Design review: an antibody Fv against a DUF6471 domain-containing protein

Asp27 is the residue to find first on this target. It sits beside Asp28 on a helix, giving the site an acidic patch, and in the starting design the third light-chain loop reaches it through backbone hydrogen bonds from Asn98 and Ala99. Around that patch lie Gly23 and Tyr26, the small and basic surface of Ala31, Arg32 and Ala35, then Ile36 and His64. Lys16, Lys42 and Ser46 face the first light-chain loop. The target is a DUF6471 domain-containing protein from Pseudomonadota, and the binder is an antibody Fv, a paired heavy-chain and light-chain variable domain. The structures and binding outcomes below all come from computation; none was measured in a laboratory.

Target sequence: MITQPDWTERASRYLKAELKRQGVTYDDLAARLNAIGFQETKASISNKISRGAFTAAFFLAALHVAGAQVVRIDDA
Starting design, heavy-chain and light-chain: VH: QVQLVQSGAEVKKPGASVKVSCKASGYTFTNFLYHWVRQAPGQRPEWMGWIYPRYGHSKYSQKFQDRVNLTRDTSASTVFMELINLRFEDTAIYYCIRSGDYMPWGQGTLVTVSS VL: EIVLTQSPLSLPVTLGQPASISCRSSQDPQDSDGDVDLNWFQQRPGQSPRRLIYKASKRDSGVPDRFSGSGSGTDFTLRISRVEAEDIGVYYCMQHENAIMTFGQGTRLEIK

In silico complex, binder last:
Amino acid sequence: MITQPDWTERASRYLKAELKRQGVTYDDLAARLNAIGFQETKASISNKISRGAFTAAFFLAALHVAGAQVVRIDDA
Amino acid sequence: QVQLVQSGAEVKKPGASVKVSCKASGYTFTNFLYHWVRQAPGQRPEWMGWIYPRYGHSKYSQKFQDRVNLTRDTSASTVFMELINLRFEDTAIYYCIRSGDYMPWGQGTLVTVSS
Amino acid sequence: EIVLTQSPLSLPVTLGQPASISCRSSQDPQDSDGDVDLNWFQQRPGQSPRRLIYKASKRDSGVPDRFSGSGSGTDFTLRISRVEAEDIGVYYCMQHENAIMTFGQGTRLEIK
Repeated sequence: MITQPDWTERASRYLKAELKRQGVTYDDLAARLNAIGFQETKASISNKISRGAFTAAFFLAALHVAGAQVVRIDDA
Repeated sequence: QVQLVQSGAEVKKPGASVKVSCKASGYTFTNFLYHWVRQAPGQRPEWMGWIYPRYGHSKYSQKFQDRVNLTRDTSASTVFMELINLRFEDTAIYYCIRSGDYMPWGQGTLVTVSS
Repeated sequence: EIVLTQSPLSLPVTLGQPASISCRSSQDPQDSDGDVDLNWFQQRPGQSPRRLIYKASKRDSGVPDRFSGSGSGTDFTLRISRVEAEDIGVYYCMQHENAIMTFGQGTRLEIK
């Protein structure tokens, strides 16, 4: 049985993997997100990604500014 | 391969302005921040600001915010740094740098301010 | 505001001998994943800066293995195991803070 904690860990791993694939550091990600109206720091990004309980809005925006165009659920 | 190619050296008089270009190739231009850093003779490199070409948003060093303007031309994959009201101490090599783990530097542009 | 403090500022060395350069950061560069945003640059006379080390300890492409980086917390070291003539120049540490790049004062490496 897959539980909510399993899905938060999958979300965390997915976003980490995509950021590394795109060559985007957390410091860089914060700057990009803030350019579109977010209020992030390197520390807040690190905490959100580590917990995996970030909002869908944060997830989609982070992938967008990192240069991702597709989310593949099977890769999560 | 990602390359950042900058415009050539410039000689300017005090009070003039200079605009340095930095053309990116090899990657999607708008997906990265582009930093500008200068290095005066004998000094450490000094951060001036960055631009995010996707939205045209920029952040400036407090020291330079009144005199520097960062712009882009997305159709030419190029970012620009304009510094106005030049002083003798603005004599430096100006570098553009793309953000990220692989952090390529442009070759540098020497700007000399002399009367 | 991050301050990077290098020591020594001038380092005369004998060819073939080791050299060590220290960088102390006013703010721990480590993130929650254990990655450390501390970089080392080499600037040879008359040349542009070249990155040697990133993430505190990883050599950049084409950097000889005689260069190594180490450190944790706020204290970091660049080590050259055997100094060669081509290593003459100024060495800088660098760290990001809110997408601002901060450089150390530089360490001038010279041959005795």

Residues are numbered sequentially along each chain. Each candidate was compared with the template, meaning the best design so far, which at the outset was the starting design.

1. The first candidate carried light-chain H96F. In the presence of this swap, predicted binding to the target appeared enhanced, and the candidate became the template. Position 96 lies in the third light-chain loop, at the edge of the interface. Histidine made only slight contact with target Asp27, and phenylalanine did much the same. Elsewhere, light-chain Asp37 came close to Asp27, an unfavorable pairing of like charges, and heavy-chain Leu33 no longer packed against target Asp28. These contacts do not explain the gain.

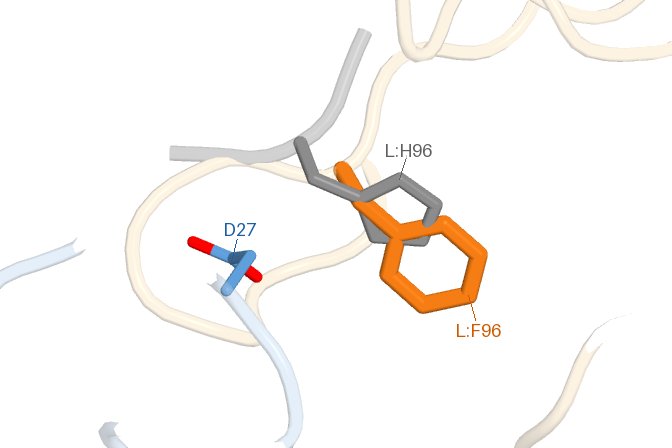
Light-chain H96F beside target Asp27, with the old side chain in gray, the new one in orange and the target residue in blue. The close-ups each come from a single predicted structure, whose polar contacts are dashed; a bond that most other predictions lack is treated as absent in the text.

2. The next candidate combined heavy-chain Y52N/light-chain D31N/light-chain F96N. Together these swaps were expected to weaken binding severely, and the template stayed as it was. In the template, heavy-chain Tyr52, in the second heavy-chain loop, lay against target Arg32 and Ala35. Light-chain Asp31 rested on target Lys42, and light-chain Phe96 sat at the margin near Asp27. With all three changed to asparagine, the model settled on no reliable arrangement, so the new contacts cannot be read. One plausible reason is the loss of the broad tyrosine ring over Arg32 and Ala35, but the swaps were made together and their effects cannot be separated here.

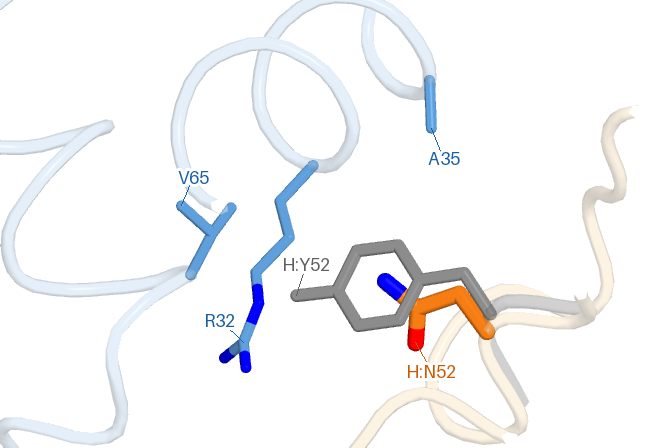
Heavy-chain Y52N, laid onto the earlier design's pose, near target Arg32, Ala35 and Val65.

3. This candidate carried light-chain Q30E/D33E/A99G. For this variant, predicted affinity for the target fell far below that of the template, which was kept. Light-chain Gln30 had no lasting contact with the target. Asp33, in the first light-chain loop, hydrogen-bonded to target Tyr26 and lay against it, while the backbone of Ala99 held Asp27. No dependable pose emerged for the triple variant. Glutamate keeps the charge of aspartate but is longer, so it may have fitted poorly at position 33; that is only an inference, since the three swaps came together.

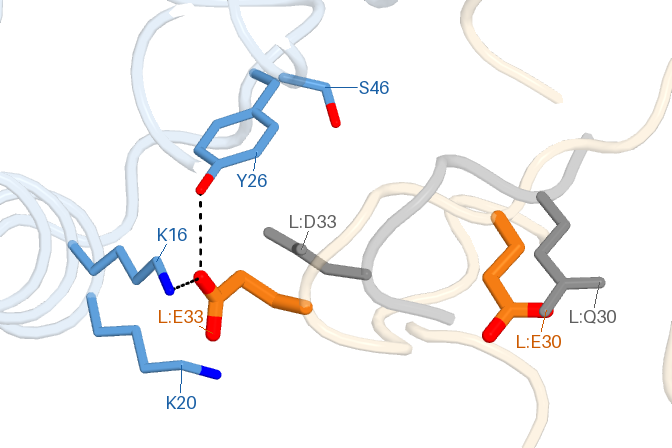
Light-chain Q30E and D33E near target Lys16, Lys20, Tyr26 and Ser46.

4. The next candidate joined heavy-chain Y55L/heavy-chain S99W/light-chain A99H. Predicted binding to the target after these swaps was much reduced, tentatively, and the template did not change. Heavy-chain Tyr55 had packed on target Ile36 and hydrogen-bonded to His64. Heavy-chain Ser99, in the third heavy-chain loop, had hydrogen-bonded to Asp28 and Arg32, and light-chain Ala99 had held Asp27 through its backbone. The variant gave no trustworthy placement for any of the three new residues. Two of the swaps put a bulky ring where a small side chain had been, so crowding is a likely contributor, though no single swap can be blamed.

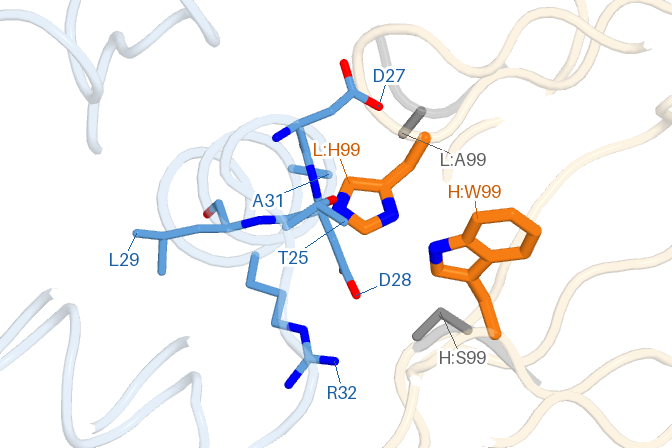
Heavy-chain S99W and light-chain A99H, laid onto the earlier design's pose, near target Asp27, Asp28, Ala31 and Arg32.

5. Here the only change was heavy-chain Y55E. Predicted target affinity for this variant, set against the template, was lower, and the swap was not carried forward. In the template, the Tyr55 ring packed on target Ile36 while the side chain also hydrogen-bonded to His64. The model did not place the glutamate with confidence. Glutamate is polar and charged but has no aromatic ring, so it probably cannot replace the tyrosine's packing against a greasy isoleucine.

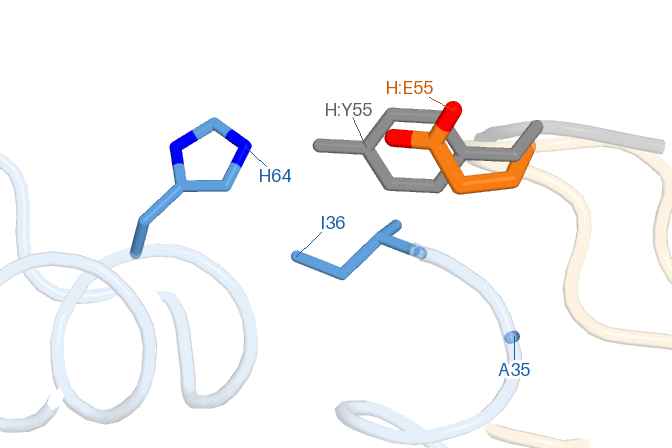
Heavy-chain Y55E near target Ala35, Ile36 and His64.

6. This candidate carried light-chain N98M, in the third light-chain loop. In this variant, recognition of the target was predicted to be poorer than in the template, so asparagine stayed. The backbone hydrogen bond from position 98 to target Asp27 survived, as it can when only the side chain changes, and methionine added packing on Ala30. Other contacts were lost: heavy-chain Tyr52 no longer packed on Ala35, the heavy-chain His57 side chain lost its hydrogen bond to the Ala35 backbone, and light-chain Asp33 lost its hydrogen bond to Tyr26. The larger methionine may have gained its local contact at the expense of those neighbors.

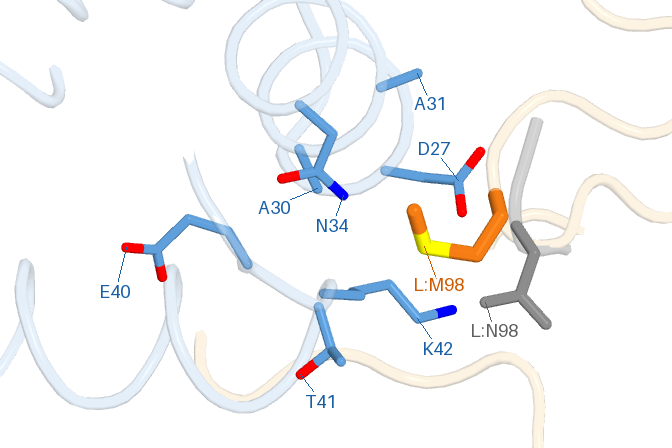
Light-chain N98M near target Asp27, Ala30, Ala31 and Lys42.

7. The next candidate carried light-chain P29D, in the first light-chain loop. In the presence of this swap, predicted binding to the target appeared enhanced, and the variant became the new template. Proline had offered target Lys42 only a backbone hydrogen bond. Aspartate kept that bond, packed on the lysine and formed a salt bridge with it. Light-chain Glu97 gave up its own salt bridge to Lys42, while Asp33 gained one to Lys16. Heavy-chain Arg54 picked up a hydrogen bond to the backbone of His64, and the close approach of light-chain Asp37 to Asp27 disappeared. The simplest inference is that a negative side chain suits a position facing a lysine.

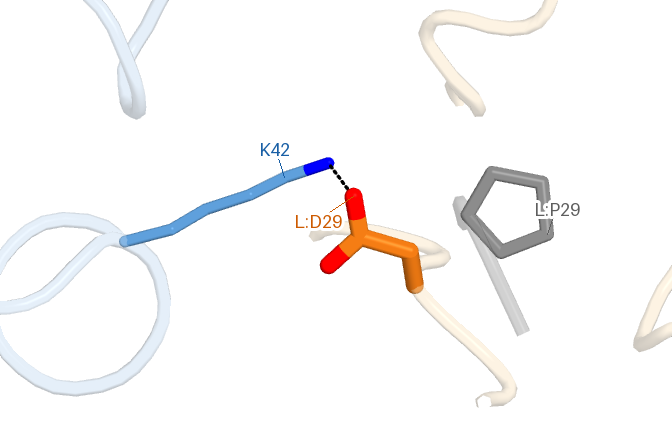
Light-chain P29D beside target Lys42.

8. Heavy-chain D101S came next, in the third heavy-chain loop. This swap was expected to leave binding about as it was, and the template was retained. Both residues packed on target Gly23 and joined it by a hydrogen bond between the two backbones. Because that bond does not use the side chain, it is unsurprising that exchanging aspartate for serine had little effect.

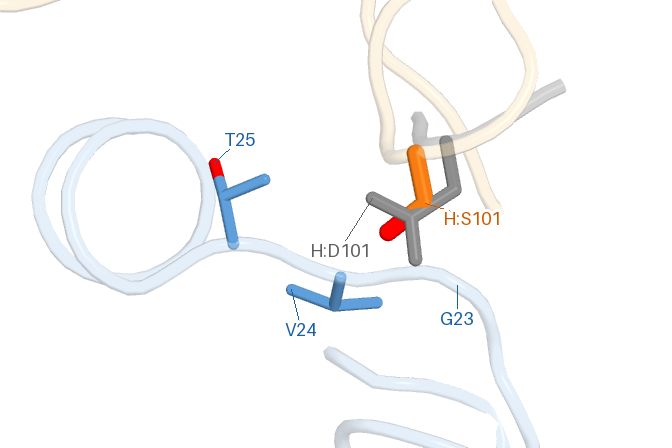
Heavy-chain D101S near target Gly23, Val24 and Thr25.

9. This candidate tested light-chain A99G by itself. For this variant, predicted affinity for the target fell relative to the template, and alanine was kept. The backbone hydrogen bond to Asp27 remained. Light-chain Phe96 now packed on Asp27, and heavy-chain Trp50 gained packing on Ala35. The listed contacts therefore improve while the prediction worsens. Glycine's greater flexibility could carry a cost, but the contacts do not show one.

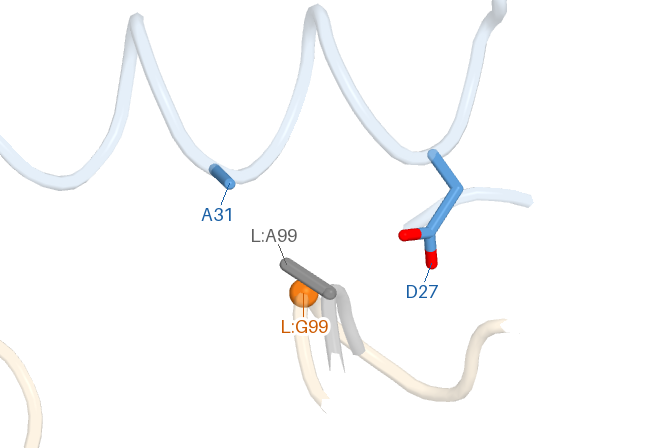
Light-chain A99G near target Asp27 and Ala31.

10. Heavy-chain Y52G returned to the second heavy-chain loop. Predicted binding to the target after this swap was greatly reduced, tentatively, and the template stood. Tyr52 had packed on Arg32 and Ala35, and its side chain had hydrogen-bonded to the backbone of Val65. Glycine has no side chain to do either, and no reliable pose was found. Here the position was changed alone, so the large predicted loss can be assigned to removing the tyrosine.

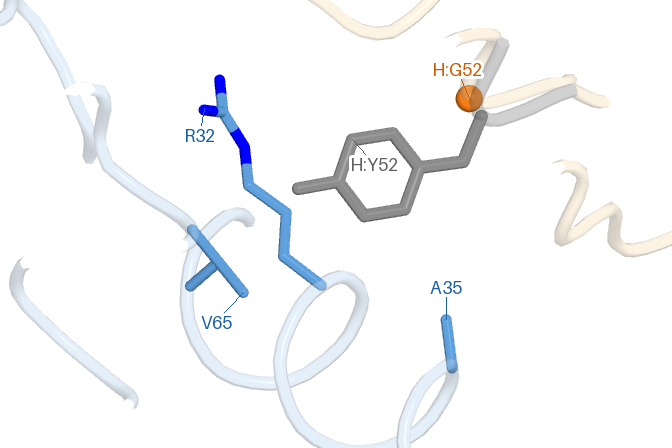
Heavy-chain Y52G, laid onto the earlier design's pose, near target Arg32, Ala35 and Val65.

11. This candidate joined heavy-chain R54K/heavy-chain H57K/light-chain A99G. Predicted target affinity for the combination, against the template, was higher, and all three swaps were carried forward. Arg54 had hydrogen-bonded to His64, through both its side chain and its backbone; Lys54 made only slight contact there. Position 57 packed on Ala35 as either histidine or lysine, and position 99 kept its backbone bond to Asp27. Heavy-chain Gly100 gained a backbone hydrogen bond to Asp28, and light-chain Phe96 packed on Asp27. A99G alone had been predicted to hurt, so the benefit more likely involves the lysines or the combination, but which one is unresolved.

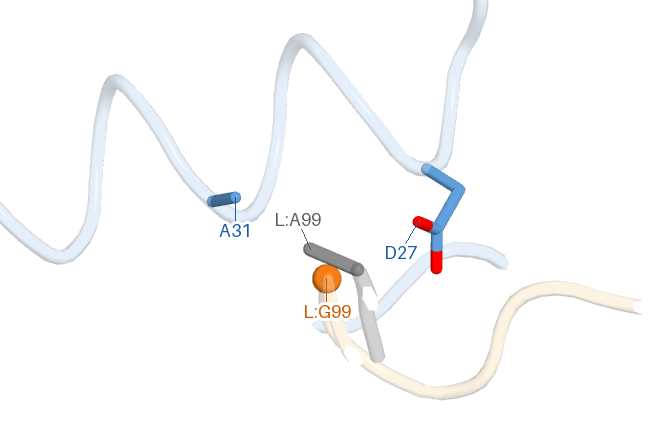
Light-chain A99G, seen in the triple variant, near target Asp27 and Ala31.

12. Heavy-chain D101S was tried again, now on the updated template. In this variant, recognition of the target was predicted to be about equal to that of the template, which was left unchanged. As before, position 101 kept its packing on Gly23 and the hydrogen bond between backbones. The repeat supports the same inference: this spot depends little on whether the side chain is aspartate or serine.

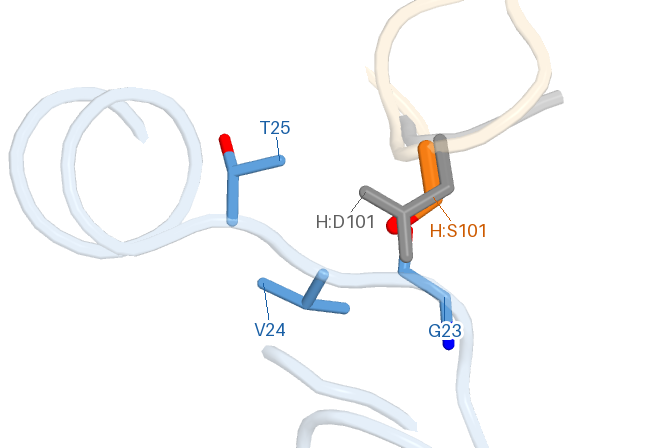
Heavy-chain D101S on the updated template, near target Gly23, Val24 and Thr25.

13. Light-chain I100T followed, at the end of the third light-chain loop. In the presence of this swap, predicted binding to the target appeared essentially unaffected, and isoleucine was retained. Neither residue made a steady contact with the target, which fits the flat result.

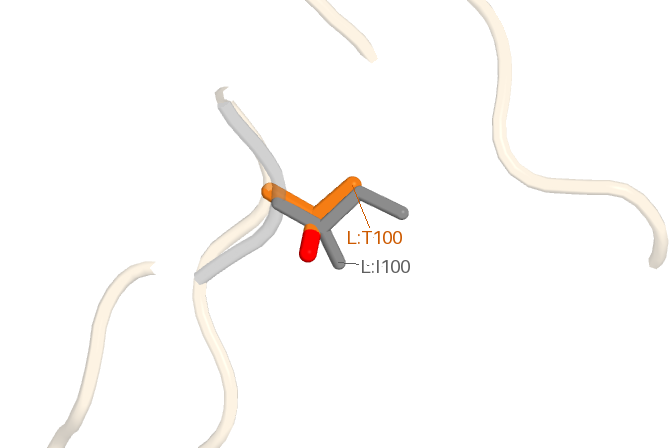
Light-chain I100T, with no target residue close enough to be drawn.

14. The next candidate combined heavy-chain T30I/heavy-chain D101S/light-chain E97D. Together these swaps were expected to improve binding, and the candidate became the template. Position 30 had no steady target contact before or after. Position 101 held Gly23 as it had before, and position 97 made only slight contact with Asp27 as either acid. D101S alone had been level on this same template, so the gain probably lies with T30I, E97D or the combination. The contacts do not say which.

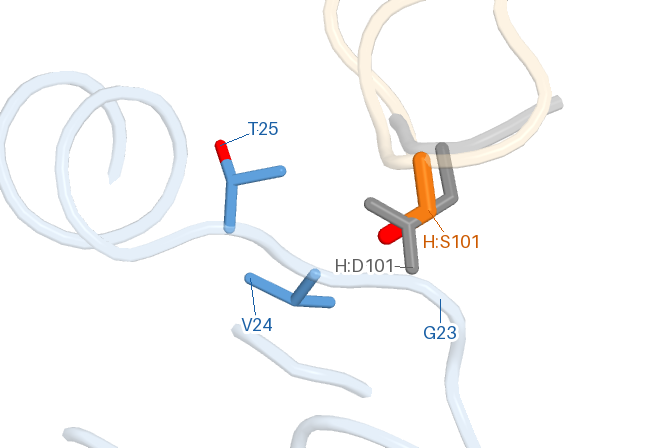
Heavy-chain D101S, seen in the triple variant, near target Gly23, Val24 and Thr25.

15. The last candidate carried heavy-chain Y52E. For this variant, predicted affinity for the target fell far below that of the template, which was kept. Tyr52 had packed on Arg32 and Ala35; the glutamate could not be placed with confidence. An acid near Arg32 might look attractive on charge alone, but it evidently did not make up for the missing aromatic ring in the prediction.

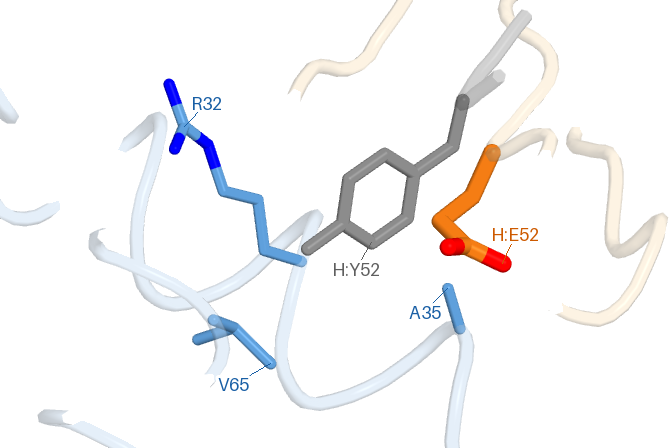
Heavy-chain Y52E near target Arg32, Ala35 and Val65.

The best design overall is the one from the fourteenth trial, predicted to bind far better than the starting design. It carries heavy-chain T30I/R54K/H57K/D101S and light-chain P29D/H96F/E97D/A99G.

Final design, heavy-chain and light-chain: VH: QVQLVQSGAEVKKPGASVKVSCKASGYTFINFLYHWVRQAPGQRPEWMGWIYPKYGKSKYSQKFQDRVNLTRDTSASTVFMELINLRFEDTAIYYCIRSGSYMPWGQGTLVTVSS VL: EIVLTQSPLSLPVTLGQPASISCRSSQDDQDSDGDVDLNWFQQRPGQSPRRLIYKASKRDSGVPDRFSGSGSGTDFTLRISRVEAEDIGVYYCMQFDNGIMTFGQGTRLEIK

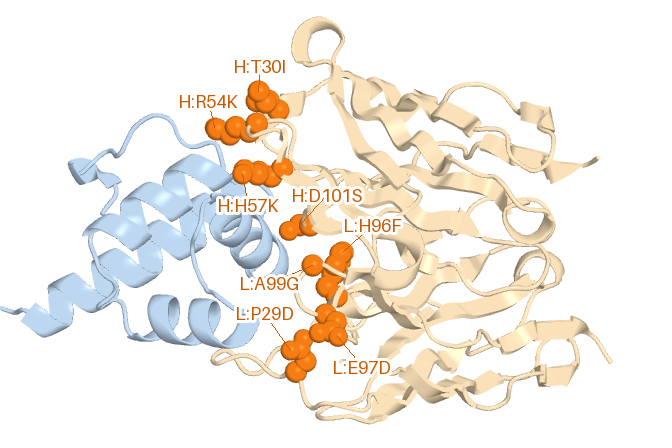
The whole final complex, with the target in pale blue, the binder in pale orange and the side chains that differ from the start shown as orange spheres.

What this target wants from a binder, as far as the predictions show, begins with heavy-chain position 52. They favor an aromatic tyrosine there, over Arg32 and Ala35. Glycine and glutamate each brought a large predicted loss alone, and asparagine appeared in a combination that fared as badly. Heavy-chain position 55 also favors tyrosine, which can pack on Ile36 and hydrogen-bond to His64. Glutamate was predicted to be worse, and leucine was tried only within a failing combination.

On the light chain, the predictions favor an acid at position 29, facing Lys42. Asp33, which pairs with Lys16 in the final model, is worth keeping, although its swap to glutamate was never tested alone. Near Asp27, asparagine is preferred to methionine at position 98, and phenylalanine to histidine at position 96. Position 99 is less settled: glycine looked worse alone but belonged to a favorable combination, and histidine was seen only in a poor one. A small residue is the cautious choice.

Heavy-chain position 101 accepts aspartate or serine, since its backbone holds Gly23, and light-chain position 100 tolerates isoleucine or threonine. Lysines at heavy-chain 54 and 57, isoleucine at heavy-chain 30 and aspartate at light-chain 97 came with predicted gains, but only in company, so each deserves a test alone. Above all, the predictions advise against giving up the heavy-chain tyrosines to gain charge or reduce size.